The target is a bacterial Mth938-like domain-containing protein. The site is a surface where a loop and a short helix lie beside a strand, and the binder is a helical miniprotein of 68 residues.

Target sequence: MATLELDENQAGYQIRAFKPGLIQVNDITFTQSIIISPDQLIENWAPQTAAALSAHALQLAVALKPDILLIGTGATHVFLPVEIYGELINQGIGVEIMDTSAACRTYNVLSAENRRVVAALIIQ

Starting binder: DENALIIEALRIAERALTEGLSEEELEEFIRRFEELARRVRDSRGRYYAFQFDRYRADMEEKLRRRRQ

At the start, the binder's first helix lies along target Phe79, Val82, Tyr85 and Ile89, while its third helix and the preceding loop meet the target strand from Val95 to Met98. All structures and binding outcomes here are computational estimates, and none has been measured.

Mutations always refer to the binder. Each mutant is made from, and compared with, the working design, the best so far, and its mutations are kept only if it is predicted to do better.

## Positions 7, 48, 49 and 51

Problem: Are Ile7Val, Tyr48Lys, Ala49Phe and Gln51Thr bad news for binding?

Solution: No, good news: predicted binding rises, and all four are kept. Thr51, opening the third helix, gives up glutamine's hydrogen bonds to target Tyr85 and Val95, but bonds further with Glu96 and with the Ile97 backbone. A short hydroxyl side chain may suit this close approach to the strand. In the loop, Lys48 loses tyrosine's hold on the strand, and Phe49 trades a backbone bond to target Glu96 for packing. Val7 keeps target Ile89 and adds Gly86. No single mutation can take the credit.

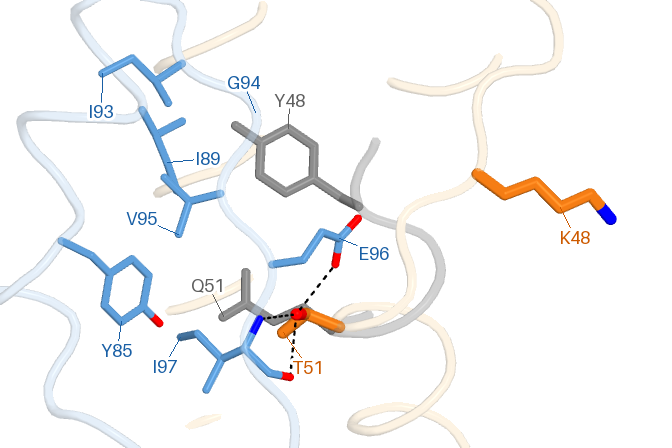
Gln51Thr and Tyr48Lys near target Tyr85 and Ile93 to Ile97, with old side chains gray, new ones orange and target residues blue. Here and below, any dashes link polar atoms that lie close in one sampled model; the text goes by what most predictions agree on, which may be fewer bonds.

## Positions 13 and 50

Problem: Do Ala13Gly and Phe50Tyr reduce the binder's affinity?

Solution: No, predicted affinity increases, and both join the working design. Tyr50 keeps the backbone hydrogen bond to target Glu96 and the contact with Met98, while its other packing shifts from Glu96 to hydrophobic Ile97. Binder Arg54 also reaches target Phe79. Position 13 makes no lasting contact either way, so the ring is the likelier contributor, though this is inference.

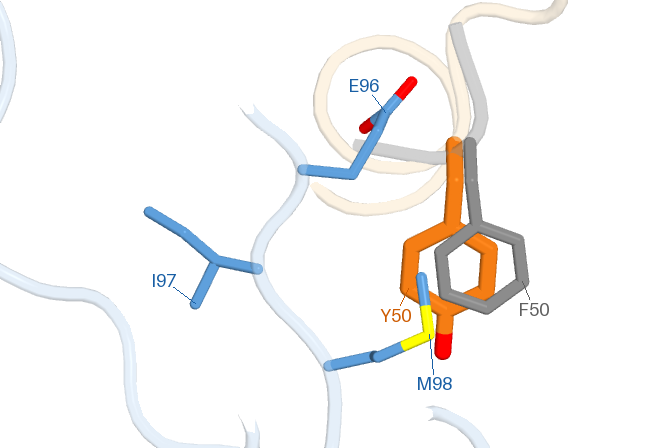
Phe50Tyr beside target Glu96, Ile97 and Met98.

## Positions 55 and 66

Problem: What's the binding verdict on Tyr55His with Arg66Leu?

Solution: Unfavorable: weaker predicted binding. His55 still rests on target Phe79, but its smaller, more polar ring may cover it less well. Position 66 stays clear of the target. Binder Asn3 also loses its hydrogen bond to the target's Ile89 backbone, while gaining contact with Asn90.

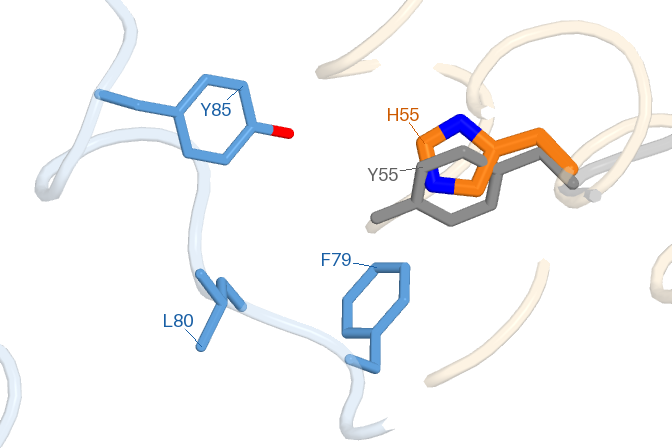
Tyr55His near target Phe79, Leu80 and Tyr85.

## Positions 3 and 54

Problem: Does the Asn3Thr, Arg54Met mutant hold the target more tightly?

Solution: Seemingly not; its predicted grip loosens sharply, and no reliable bound structure emerges. Asn3 had hydrogen-bonded to the backbone of target Ile89, which shorter threonine may not reach. Arg54 had lain against target His77 and Phe79. Which change matters is unresolved.

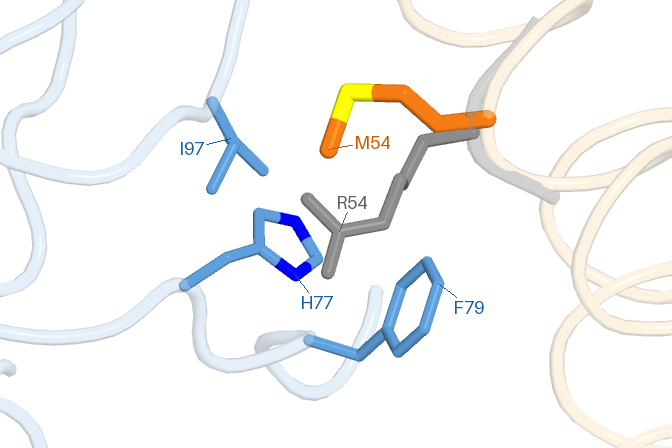
Arg54Met, overlaid on the earlier pose, near target His77, Phe79 and Ile97.

## Positions 17 and 55

Problem: Do Leu17Tyr and Tyr55Gln spell trouble for binding?

Solution: Yes, predicted binding suffers badly, leaving the binder's placement uncertain. Leu17 and Tyr55 both touched target Phe79, from different helices. A bulkier residue on one side and a polar one on the other could spoil that hydrophobic fit.

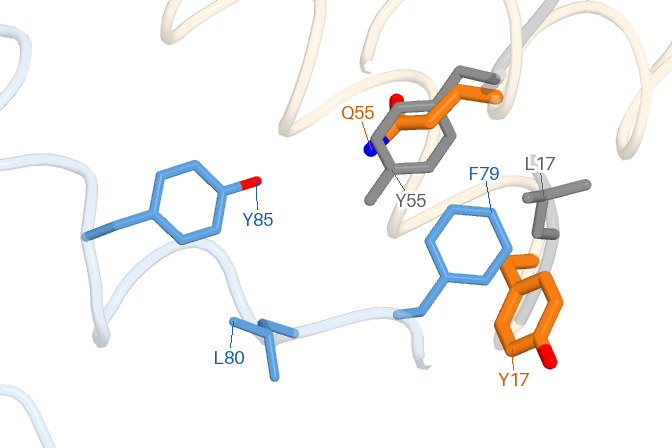
Tyr55Gln and Leu17Tyr around target Phe79, Leu80 and Tyr85.

## Positions 10 and 14

Problem: Do Leu10Tyr and Glu14Gln lower affinity for the target?

Solution: Yes, computed affinity drops steeply. In the first helix, Tyr10 keeps leucine's contact with target Tyr85 and adds Ile89. Gln14 retains the hydrogen bond to the target's Val82 backbone and removes a negative charge near Glu83, but stops packing against Val82. These modest changes hardly explain so large a fall.

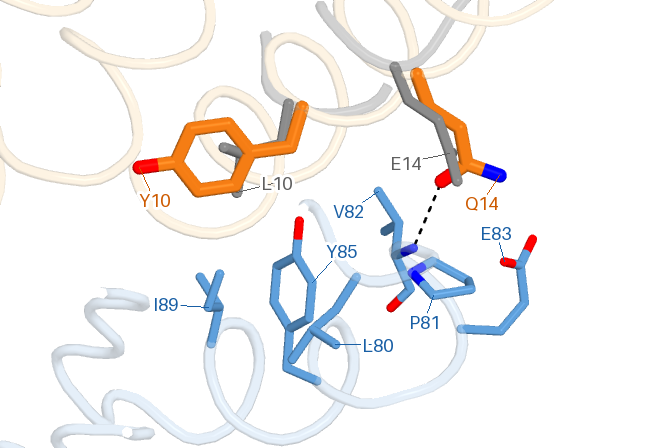
Glu14Gln and Leu10Tyr facing target Leu80 to Glu83, Tyr85 and Ile89.

## Positions 3, 4, 14 and 47

Problem: What's the verdict on Asn3Ile, Ala4Pro, Glu14Arg and Tyr47Arg?

Solution: Unfavorable: far weaker predicted binding, without a trustworthy pose. Isoleucine lacks Asn3's hydrogen-bonding group, and proline may disturb the first helix. Arginine might attract target Glu83, but cannot accept a hydrogen bond from the Val82 backbone as Glu14 can. Tyr47 had only grazed target Arg115.

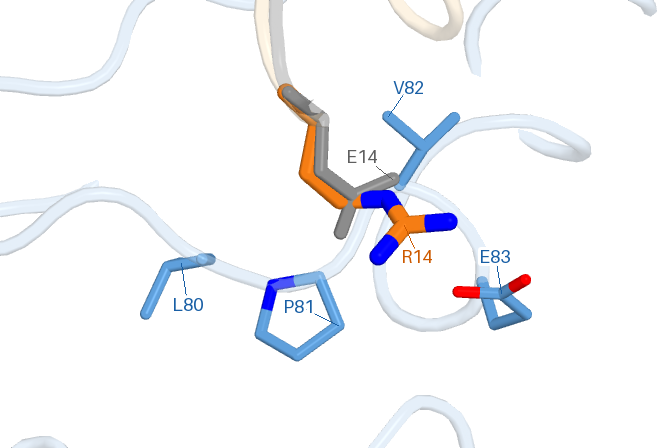
Glu14Arg, overlaid on the earlier pose, near target Leu80 to Glu83.

## Positions 47 and 51

Problem: Do Tyr47Phe and Thr51Arg tighten the binder's hold?

Solution: Seemingly not; the modelled grip is much looser and the docking unclear. Tyr47 was peripheral, whereas Thr51 hydrogen-bonded to target Glu96 and Ile97. Long arginine probably fits poorly where threonine sat so close to the strand.

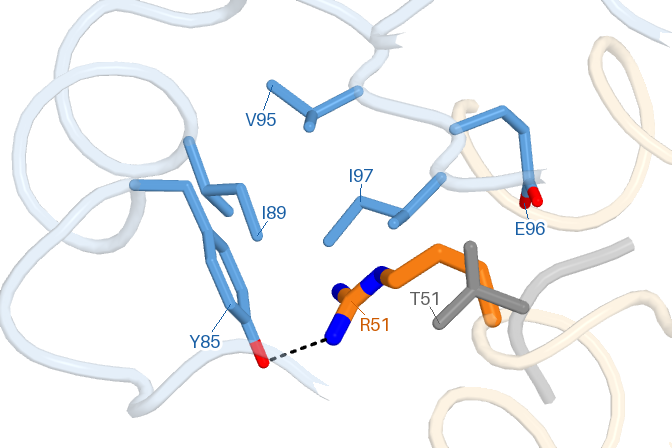
Thr51Arg near target Tyr85, Ile89 and Val95 to Ile97.

## Positions 10 and 47

Problem: Are Leu10Val and Tyr47Trp bad news for binding?

Solution: Yes, predicted binding suffers greatly, with no convincing complex. Valine is shorter than leucine and less comfortable in a helix, so it may lose touch with target Tyr85. Tryptophan also adds bulk to the binder's loop.

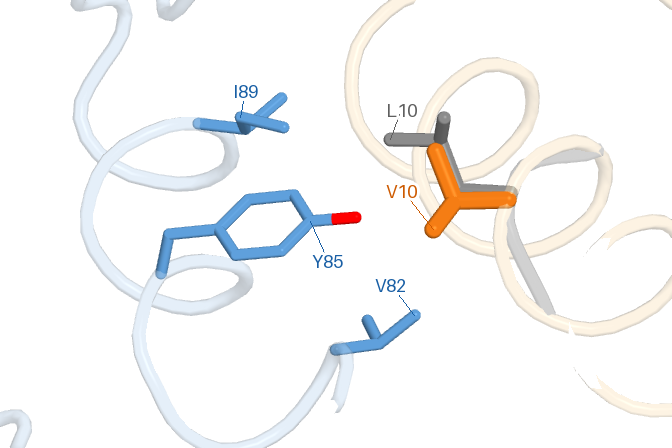
Leu10Val, overlaid on the earlier pose, near target Val82, Tyr85 and Ile89.

## Positions 10 and 49

Problem: Do Leu10Lys and Phe49Leu reduce affinity?

Solution: Yes, expected affinity falls far, and the model finds no dependable placement. Lysine puts a charge where leucine met target Tyr85, in a largely hydrophobic patch. Phe49 only brushed target Glu96, making position 10 the stronger suspect.

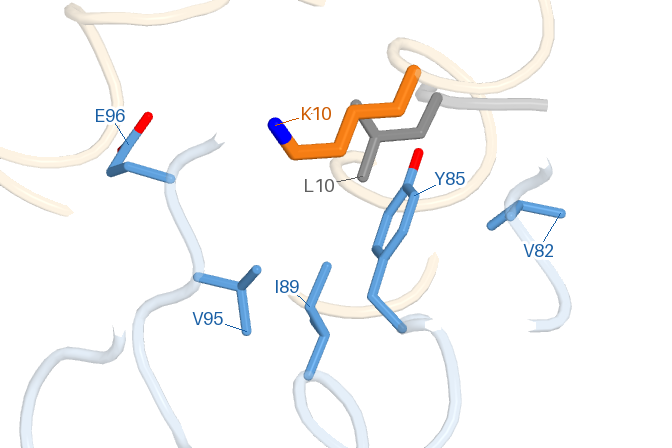
Leu10Lys near target Val82, Tyr85, Ile89, Val95 and Glu96.

## Positions 3, 10, 47 and 49

Problem: What's the binding verdict on Asn3Tyr, Leu10Trp, Tyr47Phe and Phe49Trp?

Solution: Unfavorable: much weaker predicted binding, and an unsettled pose. Large rings replace the compact residues that met target Ile89 and Tyr85, perhaps pushing the first helix away. The two loop residues had little contact to lose.

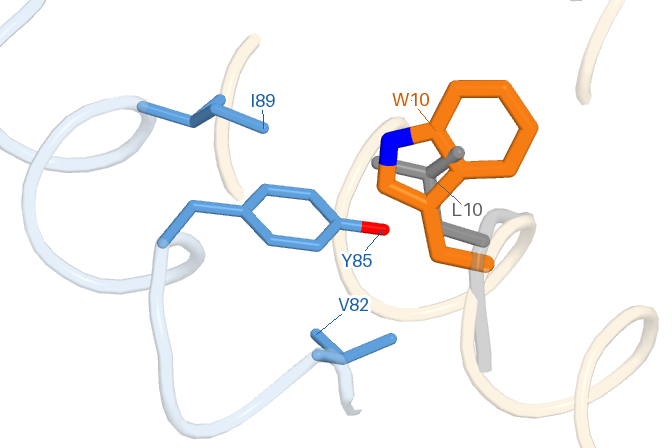
Leu10Trp, overlaid on the earlier pose, near target Val82, Tyr85 and Ile89.

## Positions 11, 14, 48 and 54

Problem: Does the Arg11Lys, Glu14Lys, Lys48Ile, Arg54Tyr mutant hold on more tightly?

Solution: Seemingly not; its computed grip weakens drastically, with no credible docking. Arg11 had packed against target Val82 and formed a salt bridge with Glu83, which lysine may not reproduce. Lys14, like arginine, cannot accept a backbone hydrogen bond. Changes beside target Glu96 (position 48) and Phe79 (position 54) further cloud the cause.

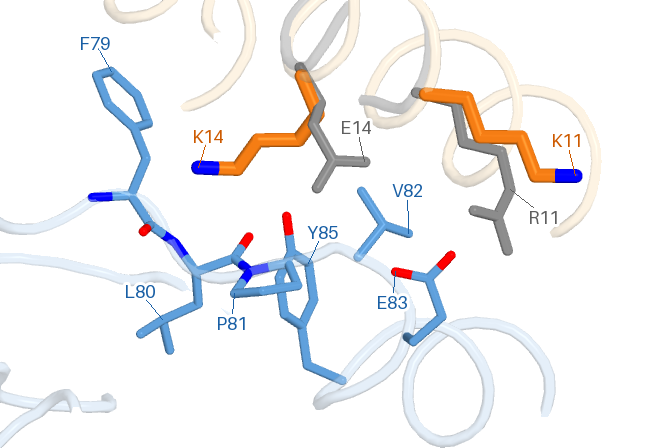
Glu14Lys and Arg11Lys, overlaid on the earlier pose, near target Phe79 to Glu83 and Tyr85.

## Positions 6, 10, 11 and 47

Problem: Do Ile6Arg, Leu10Gln, Arg11Ile and Tyr47Leu spell trouble?

Solution: Yes, predicted binding suffers severely, and the complex is poorly defined. Apart from the peripheral change at 47, the mutations invert the first helix's chemistry. Polar residues replace those touching target Ile89 and Tyr85, while a hydrophobic one replaces the partner of Glu83.

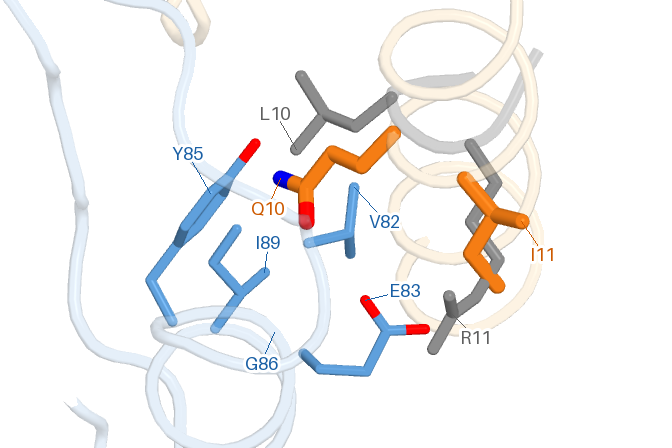
Leu10Gln and Arg11Ile, overlaid on the earlier pose, near target Val82, Glu83, Tyr85, Gly86 and Ile89.

## Positions 43 and 54

Problem: Do Ser43Ala and Arg54Ala reduce the binder's affinity?

Solution: No, predicted affinity increases, and both enter the working design. Ala54 gives up target His77 but still touches Phe79, so a long side chain appears unnecessary here. Ala43 makes no lasting contact, though alanine may steady the second helix. Elsewhere, binder Glu14 no longer sits close to the like charge of target Glu83, and Val7 leaves Gly86. The source of the gain remains open.

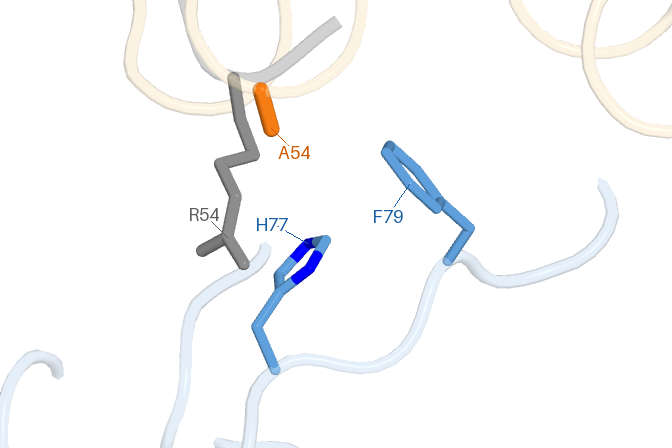
Arg54Ala beside target His77 and Phe79.

## Positions 14 and 47

Problem: What's the verdict on Glu14Gln with Tyr47Arg?

Solution: Unfavorable: far weaker predicted binding, with no reliable pose. Glutamine could in principle keep Glu14's bond to target Val82, and Tyr47 only skimmed target Glu96, so the contacts offer little explanation.

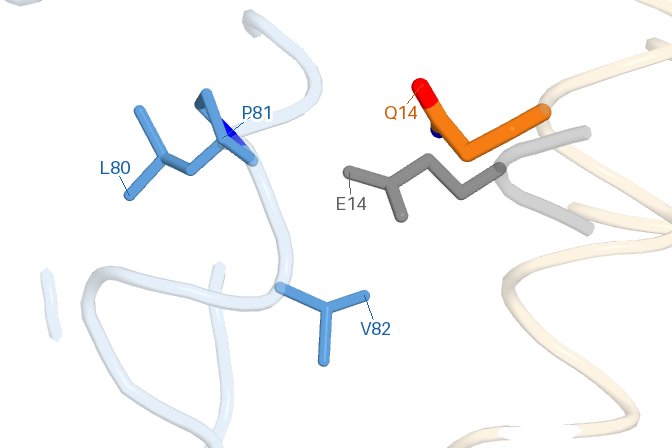
Glu14Gln, overlaid on the earlier pose, near target Leu80, Pro81 and Val82.

## Positions 3, 47, 49 and 55

Problem: Do Asn3Gln, Tyr47Asp, Phe49Asn and Tyr55Thr give a tighter hold?

Solution: Seemingly not; the predicted grip loosens greatly, and the binder docks differently. Gln3 keeps target Ile89 and hydrogen-bonds to Gly86 and Asn90. Asn49 leaves target Glu96 for the backbones of Asp67 and Gly92, and Asp47 grazes Gly92. Thr55 abandons target Phe79 to bond with Glu96. The new hydrogen bonds apparently cannot make up for the lost aromatic packing.

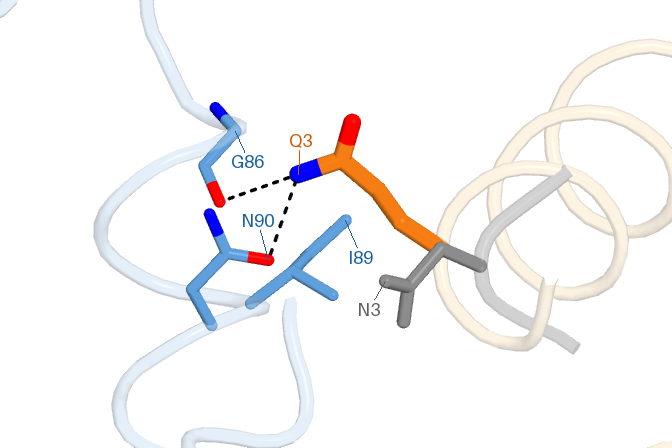
Asn3Gln near target Gly86, Ile89 and Asn90, with the old binder overlaid on the new pose.

## Positions 14 and 55

Problem: Are Glu14Gln and Tyr55His bad news for binding?

Solution: Yes, computed binding suffers heavily, and the binder's position is uncertain. The mutations alter the contacts with target Val82 and Phe79 together. Every mutant replacing Tyr55 has fared worse, suggesting that Phe79 prefers the larger ring.

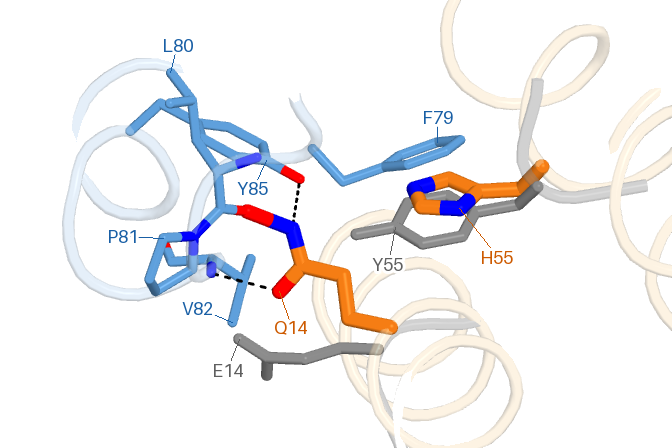
Glu14Gln and Tyr55His near target Phe79 to Val82 and Tyr85.

## Positions 14 and 57

Problem: Do Glu14Gln and Ala57Arg lower affinity?

Solution: No, predicted affinity seems steady, so the working design stays. Gln14 preserves both the packing and the backbone bond with target Val82, and adds contact with Pro81 and a hydrogen bond to Glu83. Arg57 makes no lasting contact, and binder Phe49 slips off target Glu96. Glutamine can thus be tolerated, hinting that its earlier losses depended on the accompanying mutations.

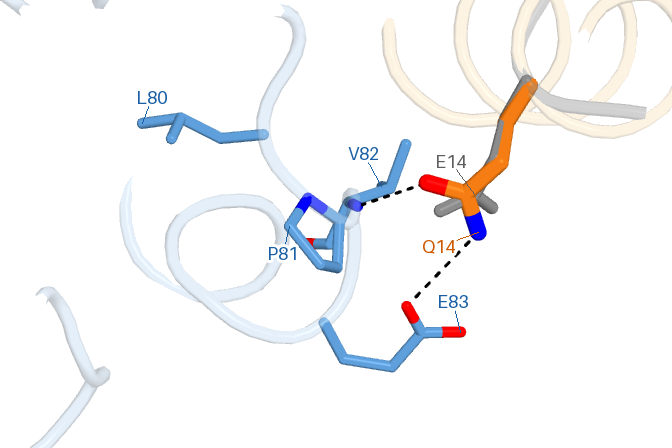
Glu14Gln beside target Leu80 to Glu83.

## Positions 1 and 2

Problem: What's the binding verdict on Asp1Ser with Glu2Val?

Solution: Unfavorable: much weaker predicted binding, and no dependable complex. Neither original residue steadily touches the target, so contacts cannot explain this. Acidic residues often stabilize the start of a helix, and losing them might matter.

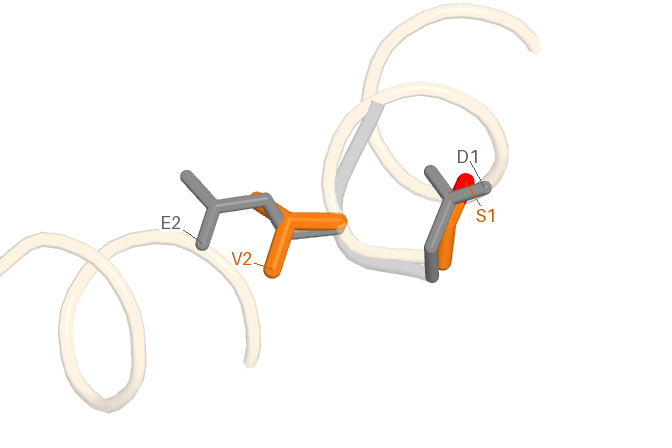
Asp1Ser and Glu2Val, overlaid on the earlier pose, with no target residue close enough to draw.

## What the target wants

The best design carries Ile7Val, Ala13Gly, Ser43Ala, Tyr48Lys, Ala49Phe, Phe50Tyr, Gln51Thr and Arg54Ala. It is predicted to bind far better than the starting binder, with a confidently modelled interface.

Final binder: DENALIVEALRIGERALTEGLSEEELEEFIRRFEELARRVRDARGRYKFYTFDAYRADMEEKLRRRRQ

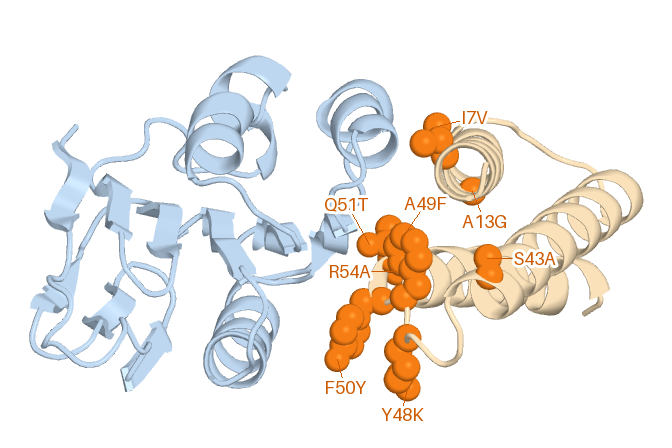
The final complex, with the target pale blue, the binder pale orange and side chains that differ from the start as orange spheres.

Since mutations always came in groups, preferences at single positions are inferences. Along the binder's first helix, the predictions favor compact residues against the target's hydrophobic patch: Asn3, Ile6 and Val7 on Ile89, and Leu10 on Tyr85. They favor Arg11 for pairing with target Glu83, and a hydrogen-bond acceptor at 14, glutamate or sometimes glutamine, for the Val82 backbone.

At the target's Glu96 to Met98 strand, they favor aromatic Phe49 and Tyr50 with short, hydrogen-bonding Thr51. Target Phe79 is best surrounded by binder Leu17, small Ala54 and aromatic Tyr55, with Asp58 alongside.

The predictions argue against replacing Leu10 or Tyr55, placing a positive charge at 14 or 51, and removing the acidic start of the chain. Every mutant that altered Tyr47 also fared far worse, despite its slight contact. Extra contacts alone do not ensure better predicted binding.